Student: The target is a DUF1697 domain-containing protein from Subtercola.

Target sequence: MPQHVYVGLVRGINVGTANQVGMNDFRGVFETLGYTEVKTLLRSGNVVFSAAHPLTAADVAAIEKRFTQVAEFSAHFVILSGADFLEITDENPLLAVATDPSRLVVAYLPATSDARAALTSTSLTIPDPDSVSPDVLAVGPRAVYVWCPNGISKSTVPPSFWRQLGPAYTARNVNTAAKLAALVRARL

Starting nanobody sequence: QVQLVESGGGLVQAGGSLRLSCVVSGSNLEKLSMGWYRQAPGKQRELVAAILSDGGTNYVDSVKGRFTISKDNAKKTVYLQMNSLKPEDTADYFCNLLGLYVSRGAVWGQGTQVTVSS

Predicted complex (target, then binder):
Amino acid sequence: MPQHVYVGLVRGINVGTANQVGMNDFRGVFETLGYTEVKTLLRSGNVVFSAAHPLTAADVAAIEKRFTQVAEFSAHFVILSGADFLEITDENPLLAVATDPSRLVVAYLPATSDARAALTSTSLTIPDPDSVSPDVLAVGPRAVYVWCPNGISKSTVPPSFWRQLGPAYTARNVNTAAKLAALVRARL
Amino acid sequence: QVQLVESGGGLVQAGGSLRLSCVVSGSNLEKLSMGWYRQAPGKQRELVAAILSDGGTNYVDSVKGRFTISKDNAKKTVYLQMNSLKPEDTADYFCNLLGLYVSRGAVWGQGTQVTVSS
């Protein structure tokens, strides 16, 4: 049976003193559910793994449930096929202009029709470019990209924009995204 | 809403120069990060040069040392100075914001055609 490569992203773990989870426990969430070739990257909630069958919404819910049992707090996961992750990461329209990949951000959304419809909706309010300057915001069909020349913590993109994307988007800088992409490519 | 009008294209011999202009209205150019893009027949539109709101510039390798992007905030105009032109620079040239909203069909000007003959 062919193996299916996936990338899992969770936000809000191991920041400060709350929501701590060890990386052996994090990896164990996936191994206990029968996923293989499980590799975590850094402590911010990045994982690459293989599945015997394409994942469904029920599989994502099972991952989140097992995570809650292990971590004793809940979190939303973005689970993307390896192919989707590579396409979204490679389509970043700001790669040519960013001089520091740690300040270029990709916000990934769940692979659901509702999440992707949010990005193409005519009701999505995109801030005026001059109001977010010096940040540069690009909204793609499957992800949001932000160049933050003053650093991510000083981003001028307002919280009201992010709230329109729902609770489950997860952002990573391009350094982390590139490392995840390399792990995915090694398994394709 | 930002509006963009490109001009300055034309027919030029290889080794020649052109200066493209882009008049930007509907927003404060001083705060904008802008790019020049080109689209050759049968190819996708590609960024060739960028000027960030802080004045920093960036270029794709194929045009480094030959093209210079600049802006004049008082005239609300972005320029592309193209020197040492090559036949492979032949394309329609467009200016736009760097942070394009690609999922809703970005709004482009009509562009300006550059043709470089050998």
């Amino acid at each position: 049976m062919p193996q299916h490569v996936y990338v899992g992203l969770v936000r809000g773990i191991n920041v400060g003193t709350a929501n701590q989870v060890g990386m052996n426990d994090f990896r164990g969430v996936f191994e206990t559910l029968g996923y293989t070739e499980v590799k975590t990257l850094l402590r911010s909630g990045n994982v690459v793994f293989s599945a015997a069958h394409p994942l469904t919404a029920a599989d994502v819910a099972a991952i989140e449930k097992r995570f809650t049992q292990v971590a004793e707090f809940s979190a939303h996961f973005v689970i993307l096929s390896g192919a989707d992750f590579l396409e979204i990461t490679d389509e970043n329209p700001l790669l040519a202009v960013a001089t520091d990949p740690s300040r270029l951000v990709v916000a990934y959304l769940p692979a659901t029709s509702d999440a992707r419809a949010a990005l193409t909706s005519t009701s999505l309010t995109i801030p005026d470019p001059d109001s977010v300057s010096p940040d540069v915001l690009a909204v793609g069909p499957r992800a949001v990209y932000v160049w933050c020349p003053n650093g991510i913590s000083k981003s001028t993109v307002p919280p009201s924009f992010w709230r329109q994307l729902g609770p489950a988007y997860t952002a990573r800088n391009v350094n982390t995204a590139a490392k995840l992409a390399a792990l995915v490519r090694a398994r394709l | 809403q930002v509006q963009l009008v490109e001009s300055g294209g034309g027919l030029v011999q290889a080794g020649g120069s052109l200066r493209l202009s882009c008049v930007v209205s509907g927003s404060n150019l001083e705060k904008l990060s802008m790019g020049w893009y080109r689209q050759a027949p049968g190819k996708q539109r590609e960024l060739v040069a960028a000027i960030l709101s802080d004045g920093g510039t960036n270029y794709v390798d194929s045009v480094k040392g030959r093209f210079t992007i600049s802006k004049d905030n008082a005239k609300k105009t972005v320029y592309l100075q193209m020197n040492s032109l090559k036949p492979e620079d032949t394309a329609d040239y467009f200016c736009n914001l760097l942070g394009l909203y690609v999922s809703r069909g970005a709004v482009w000007g009509q562009g300006t055609q550059v043709t470089v003959s050998s």

All structures and binding effects discussed here are computed predictions rather than experimental measurements.

Numbering each chain sequentially, what happens when the binder's Gly99, in CDR3, changes to His?

Tutor: The predicted effect is negative. Gly99 lies lightly against the target's Val136, Leu137 and Ala138, whereas the histidine design has no reliable binding pose. There may be too little room for a ring against this strand.

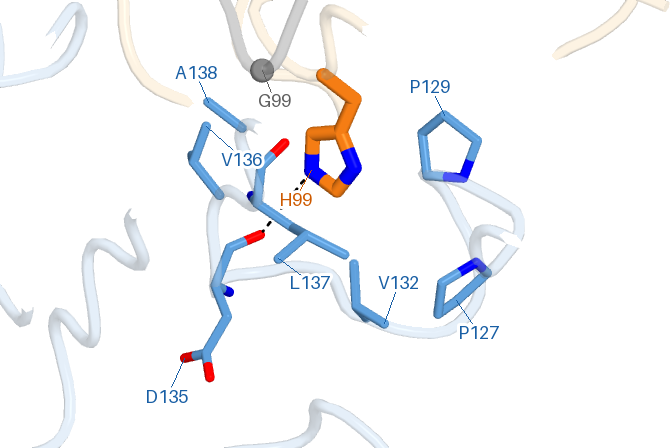
Gly99 to His near target Val136, Leu137 and Ala138, with the old side chain gray, the new one orange and target residues blue. Each close-up shows one of several predicted models, with close polar atoms joined by dashes; some don't hold up in repeat predictions, and the text doesn't count them.

Student: What about Leu32 to Tyr, in CDR1?

Tutor: It ranks far worse. Leu32 rests against the target's Pro129 and Asp130, at a short helix. With tyrosine, the binder cannot be placed confidently, perhaps because the longer, rigid side chain does not fit there.

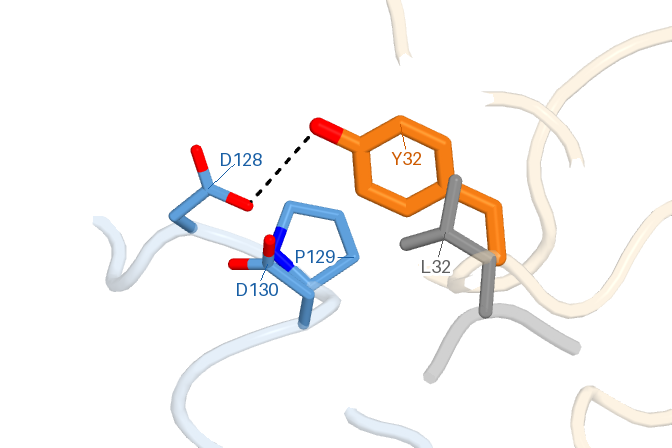
Leu32 to Tyr beside target Asp128, Pro129 and Asp130.

Student: And Leu100 to Gly, in CDR3?

Tutor: The modelled interaction gets stronger, making this the best design so far. Leu100 only grazes the target's Ala138 and Val139, and glycine makes no lasting contact. The binder's Val102 gains contact with target Pro93, while its Tyr101 loses its hold on target Leu119, Ile126 and Val139. Those contacts do not explain the gain, though glycine may let the loop bend more comfortably.

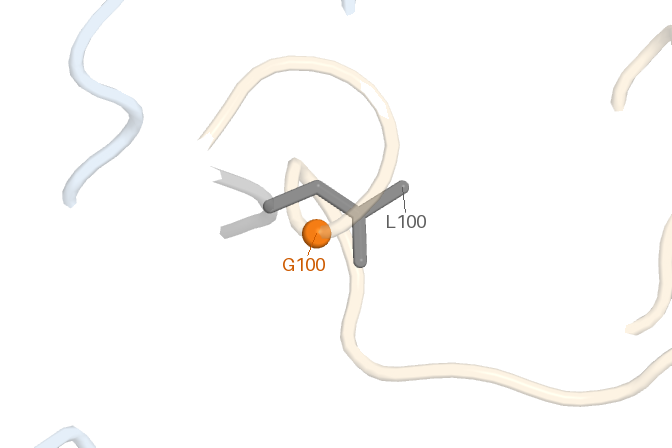
Leu100 to Gly, with no target residue close enough to draw.

Student: With Gly100 in place, how does Gly99 to Ile fare?

Tutor: It is predicted to be very harmful. Gly99 now skims the target's Pro93, Leu94 and Ala138, and isoleucine leaves no dependable pose. Although those neighbours are nonpolar, a branched side chain probably crowds them.

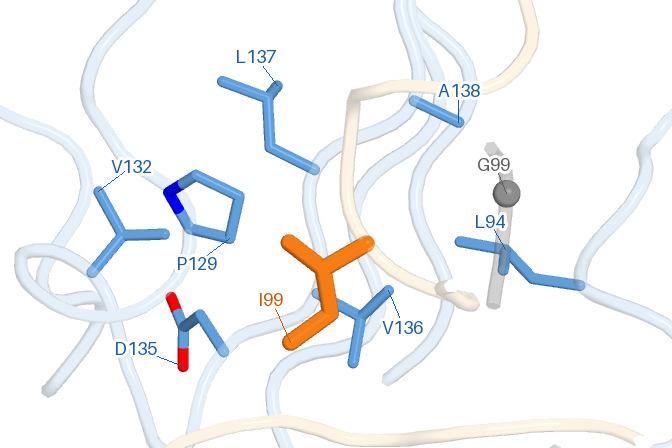
Gly99 to Ile, laid onto the earlier design's pose, near target Leu94, Val136, Leu137 and Ala138.

Student: What if Met34 to Leu, in CDR1, comes with Tyr101 to Arg, in CDR3?

Tutor: The pair ranks far better and becomes the best design so far. Neither methionine nor leucine at 34 keeps a target contact. Tyr101 has none by now either, but Arg101 hydrogen-bonds to the backbone of target Leu119 and Ser121 and lies against Ile126. Arginine suits such a spot, with a tip that donates hydrogen bonds and a stem that covers nonpolar surface.

The pose also shifts. The binder's Gly100 forms backbone hydrogen bonds with target strand residues Leu137 and Val139, and its Leu52 meets target Val97, while its Arg104 loses a bond to target Ser121. The new contacts may explain the gain, but neither substitution can be credited alone.

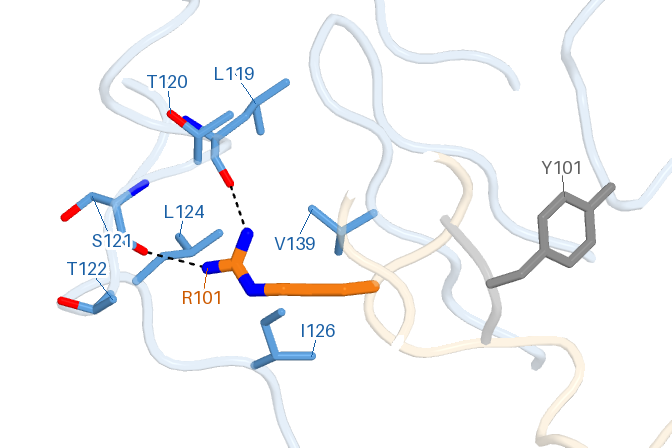
Tyr101 to Arg, with the old binder laid onto the new pose, near target Leu119, Ser121 and Ile126.

Student: Building on that, what does Val102 to Tyr do in CDR3?

Tutor: The modelled interaction gets much weaker. Val102 touches the target's Pro93 and Ala138 and bonds backbone to backbone with Val139. Tyrosine keeps all that and adds packing against Val139, Gly140 and Tyr145. The binder's Ala50 and Ser103 gain contacts too, but its Leu32 leaves target Pro129 and Asp130. Fitting the ring may cost CDR1 some of its grip.

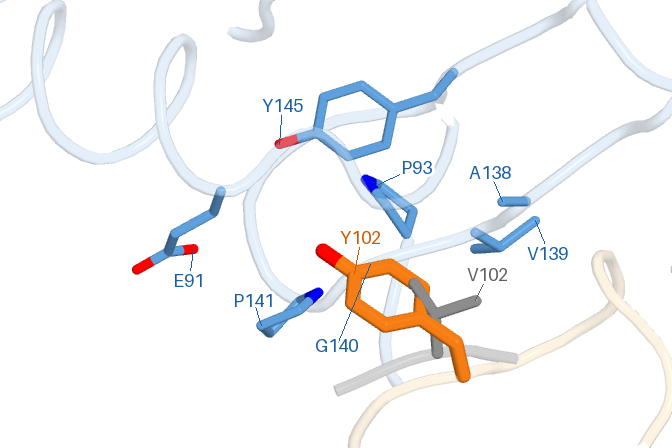
Val102 to Tyr among target Pro93, Ala138, Val139, Gly140 and Tyr145.

Student: How about Glu30 to Ser, in CDR1?

Tutor: It is predicted to be harmless, with about the same ranking, and Glu30 stays. Neither residue holds a contact with the target, which may be why the lost charge matters little. The binder's Ala50 picks up target Val97 without evident benefit.

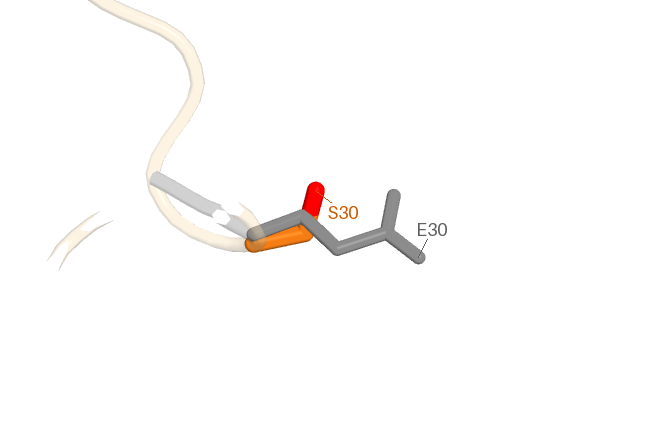
Glu30 to Ser, with no target residue within drawing range.

Student: And Leu98 to Tyr, in CDR3?

Tutor: The predicted effect is strongly negative. Leu98 makes a hydrophobic contact with the target's Val97, on a helix, while the tyrosine design has no trustworthy pose. A broad ring with a polar tip seems a poor match for that spot.

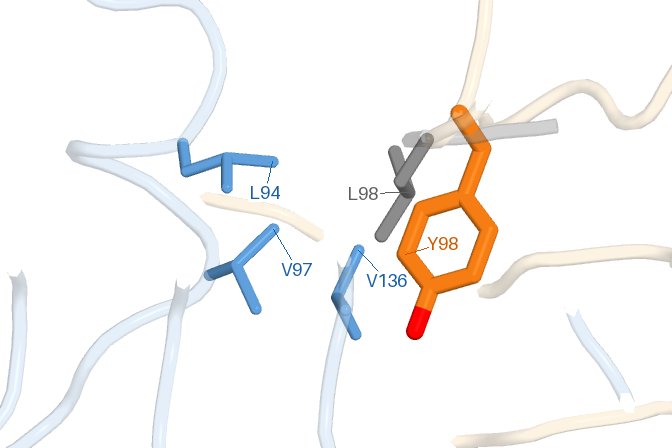
Leu98 to Tyr near target Leu94, Val97 and Val136.

Student: What comes of Ser27 to His, in CDR1, together with Arg101 to Trp?

Tutor: That design ranks far worse. Ser27 hydrogen-bonds to the target's Asp130, and Arg101 to the backbone of target Leu119 and Ser121. With both replaced by rings, no convincing pose emerges. Tryptophan cannot reproduce arginine's several donors, and histidine is bulkier than serine, but either or both could be responsible.

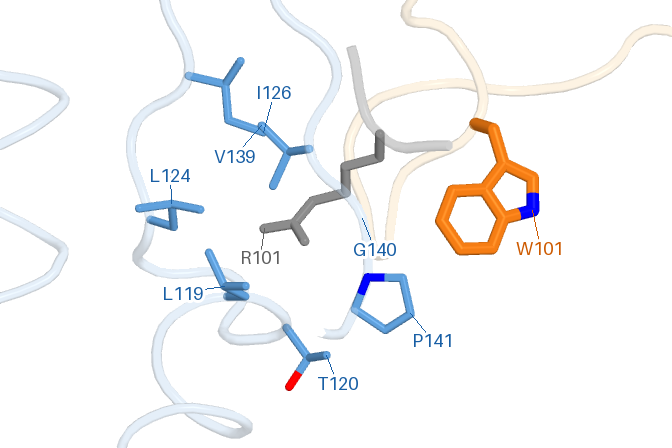
Arg101 to Trp, laid onto the earlier design's pose, near target Leu119, Ile126 and Val139.

Student: What about Ser103 to Gly, in CDR3?

Tutor: It is predicted to be helpful, and this is now the best design so far. Ser103 only brushes the target's Pro141, and glycine has no persistent contact. No new contact accounts for the improvement; extra backbone freedom may help the neighbouring binder residues settle.

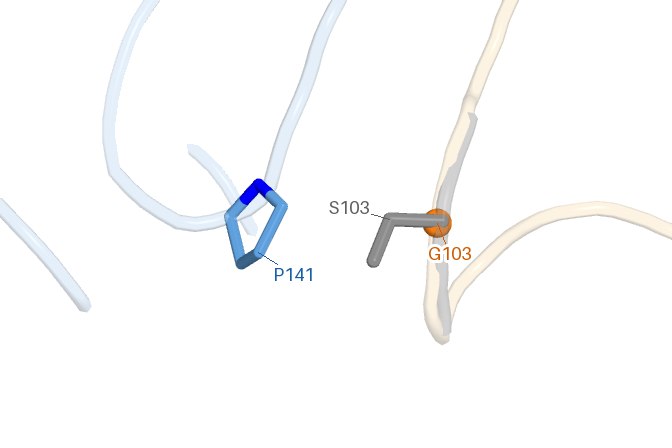
Ser103 to Gly beside target Pro141.

Student: Keeping Gly103, what happens with Ser53 to Trp, in CDR2, plus Leu98 to Ala?

Tutor: The modelled interaction becomes far weaker. Ser53 hydrogen-bonds to the target's loop residue Ser133, while tryptophan instead leans on Pro134. Alanine loses leucine's contact with target Val97 and scarcely reaches Leu94 and Val136. A polar link and a hydrophobic contact disappear together, so their costs cannot be separated.

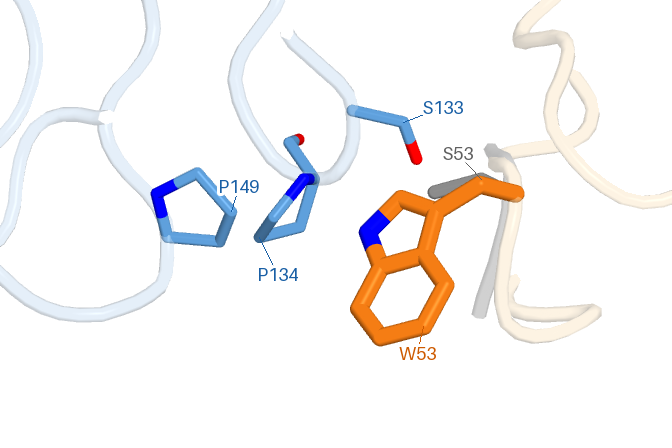
Ser53 to Trp near target Ser133, Pro134 and Pro149.

Student: And Lys31 to Arg, in CDR1, combined with Val102 to Tyr?

Tutor: This ranks worse. Lys31 lies against the target's Asp130 and bonds through its own backbone to Ser133. Arginine keeps both contacts and adds hydrogen bonds to the backbone of those residues. Tyr102 again spreads over more surface than valine, now also hydrogen-bonding to target Tyr145.

The added contacts do not explain the decline. Tyrosine is the likelier cause, given its earlier result. The drop is smaller this time, but Gly103 is also present, so Arg31 cannot be credited with softening it.

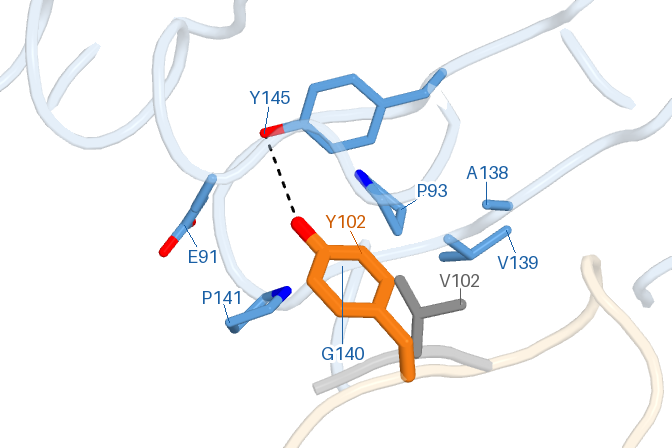
Val102 to Tyr near target Pro93, Ala138, Val139 and Tyr145.

Student: What does Asn58 to Val do, in CDR2?

Tutor: The modelled interaction is essentially unchanged, so Asn58 remains. Both side chains sit against the target's Val97, and a more hydrophobic one brings no apparent advantage.

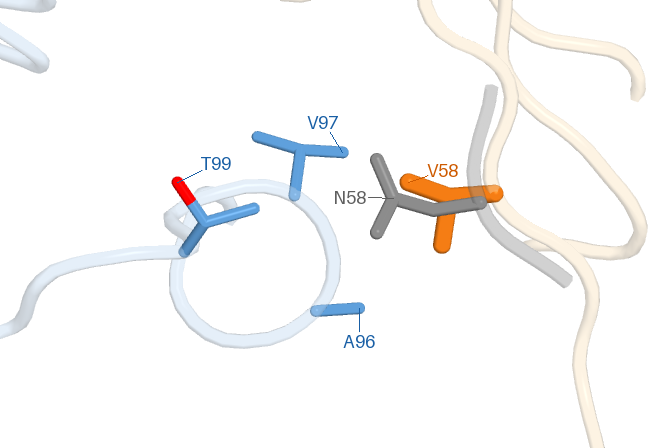
Asn58 to Val beside target Ala96, Val97 and Thr99.

Student: How does Gly99 to Val fare?

Tutor: Its predicted effect is strongly negative. Glycine sits just against the target's Val136, Leu137 and Ala138, and valine yields no reliable pose. Together with histidine and isoleucine, this suggests that the position lacks room for a side chain, or needs a backbone shape that favors glycine.

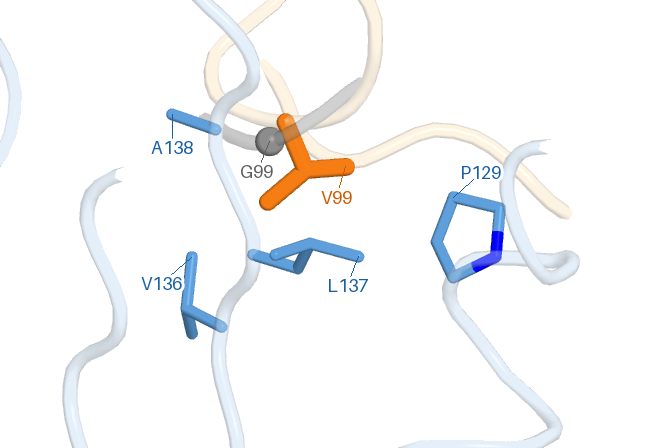
Gly99 to Val near target Pro129, Val136, Leu137 and Ala138.

Student: And Leu32 to Ile with Leu98 to Phe?

Tutor: The combination is predicted to be very harmful. Ile32 touches target Pro129 and Asp130 just as leucine does, and Phe98 keeps target Val97 while adding Leu94. These contacts do not reveal the cause. Altered branching or the larger ring could spoil the fit, but neither is isolated.

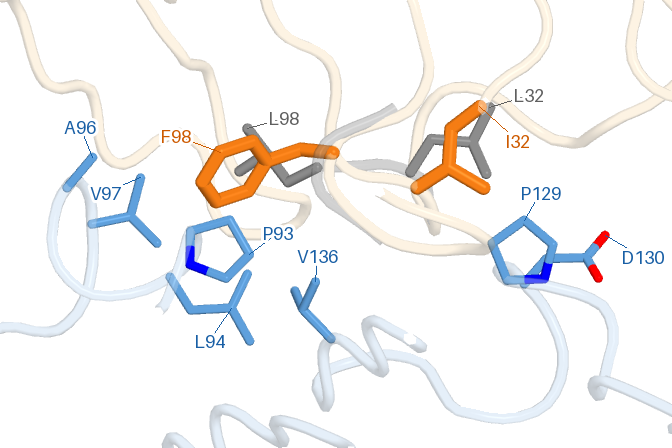
Leu98 to Phe and Leu32 to Ile, near target Leu94, Val97, Pro129 and Asp130.

Student: Which design is best overall?

Tutor: The one combining Met34 to Leu, Leu100 to Gly, Tyr101 to Arg and Ser103 to Gly. It ranks far better than the start, and its interface is predicted with confidence.

Final sequence: QVQLVESGGGLVQAGGSLRLSCVVSGSNLEKLSLGWYRQAPGKQRELVAAILSDGGTNYVDSVKGRFTISKDNAKKTVYLQMNSLKPEDTADYFCNLLGGRVGRGAVWGQGTQVTVSS

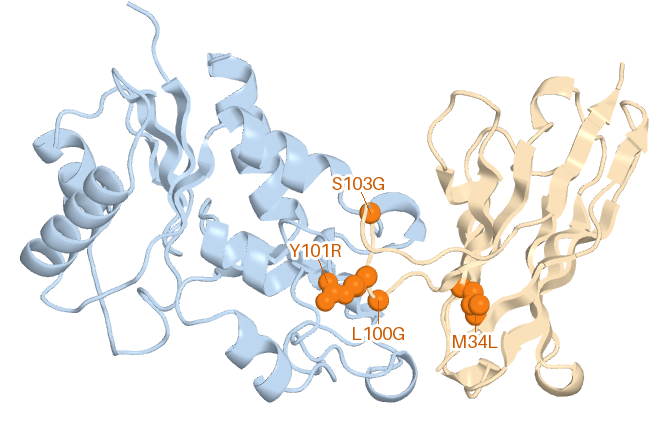
The whole final complex, with the target pale blue, the binder pale orange and side chains that differ from the start as orange spheres.

Student: What does this target want from a binder?

Tutor: The predictions favor a slim CDR3 whose backbone pairs with the target's strand at Leu137 and Val139, through the binder's Gly100 and Val102. They favor glycine at 99, 100 and 103, and compact valine at 102. Arg101, though introduced alongside Leu34, appears well suited to the backbone of target Leu119 and Ser121.

On one flank, target Val97 is covered by the binder's Leu52, Asn58 and Leu98, with leucine the preferred fit at 98. On the other, the binder's Lys31 and Leu32 rest on the helix at target Pro129 and Asp130, while its small, polar Ser27 and Ser53 hydrogen-bond to target Asp130 and Ser133, respectively.

Binder positions 30 and 58 tolerate the substitutions tried. The predictions argue against bulk at 99 and tyrosine at 32, 98 or 102, even where a ring touches more of the target.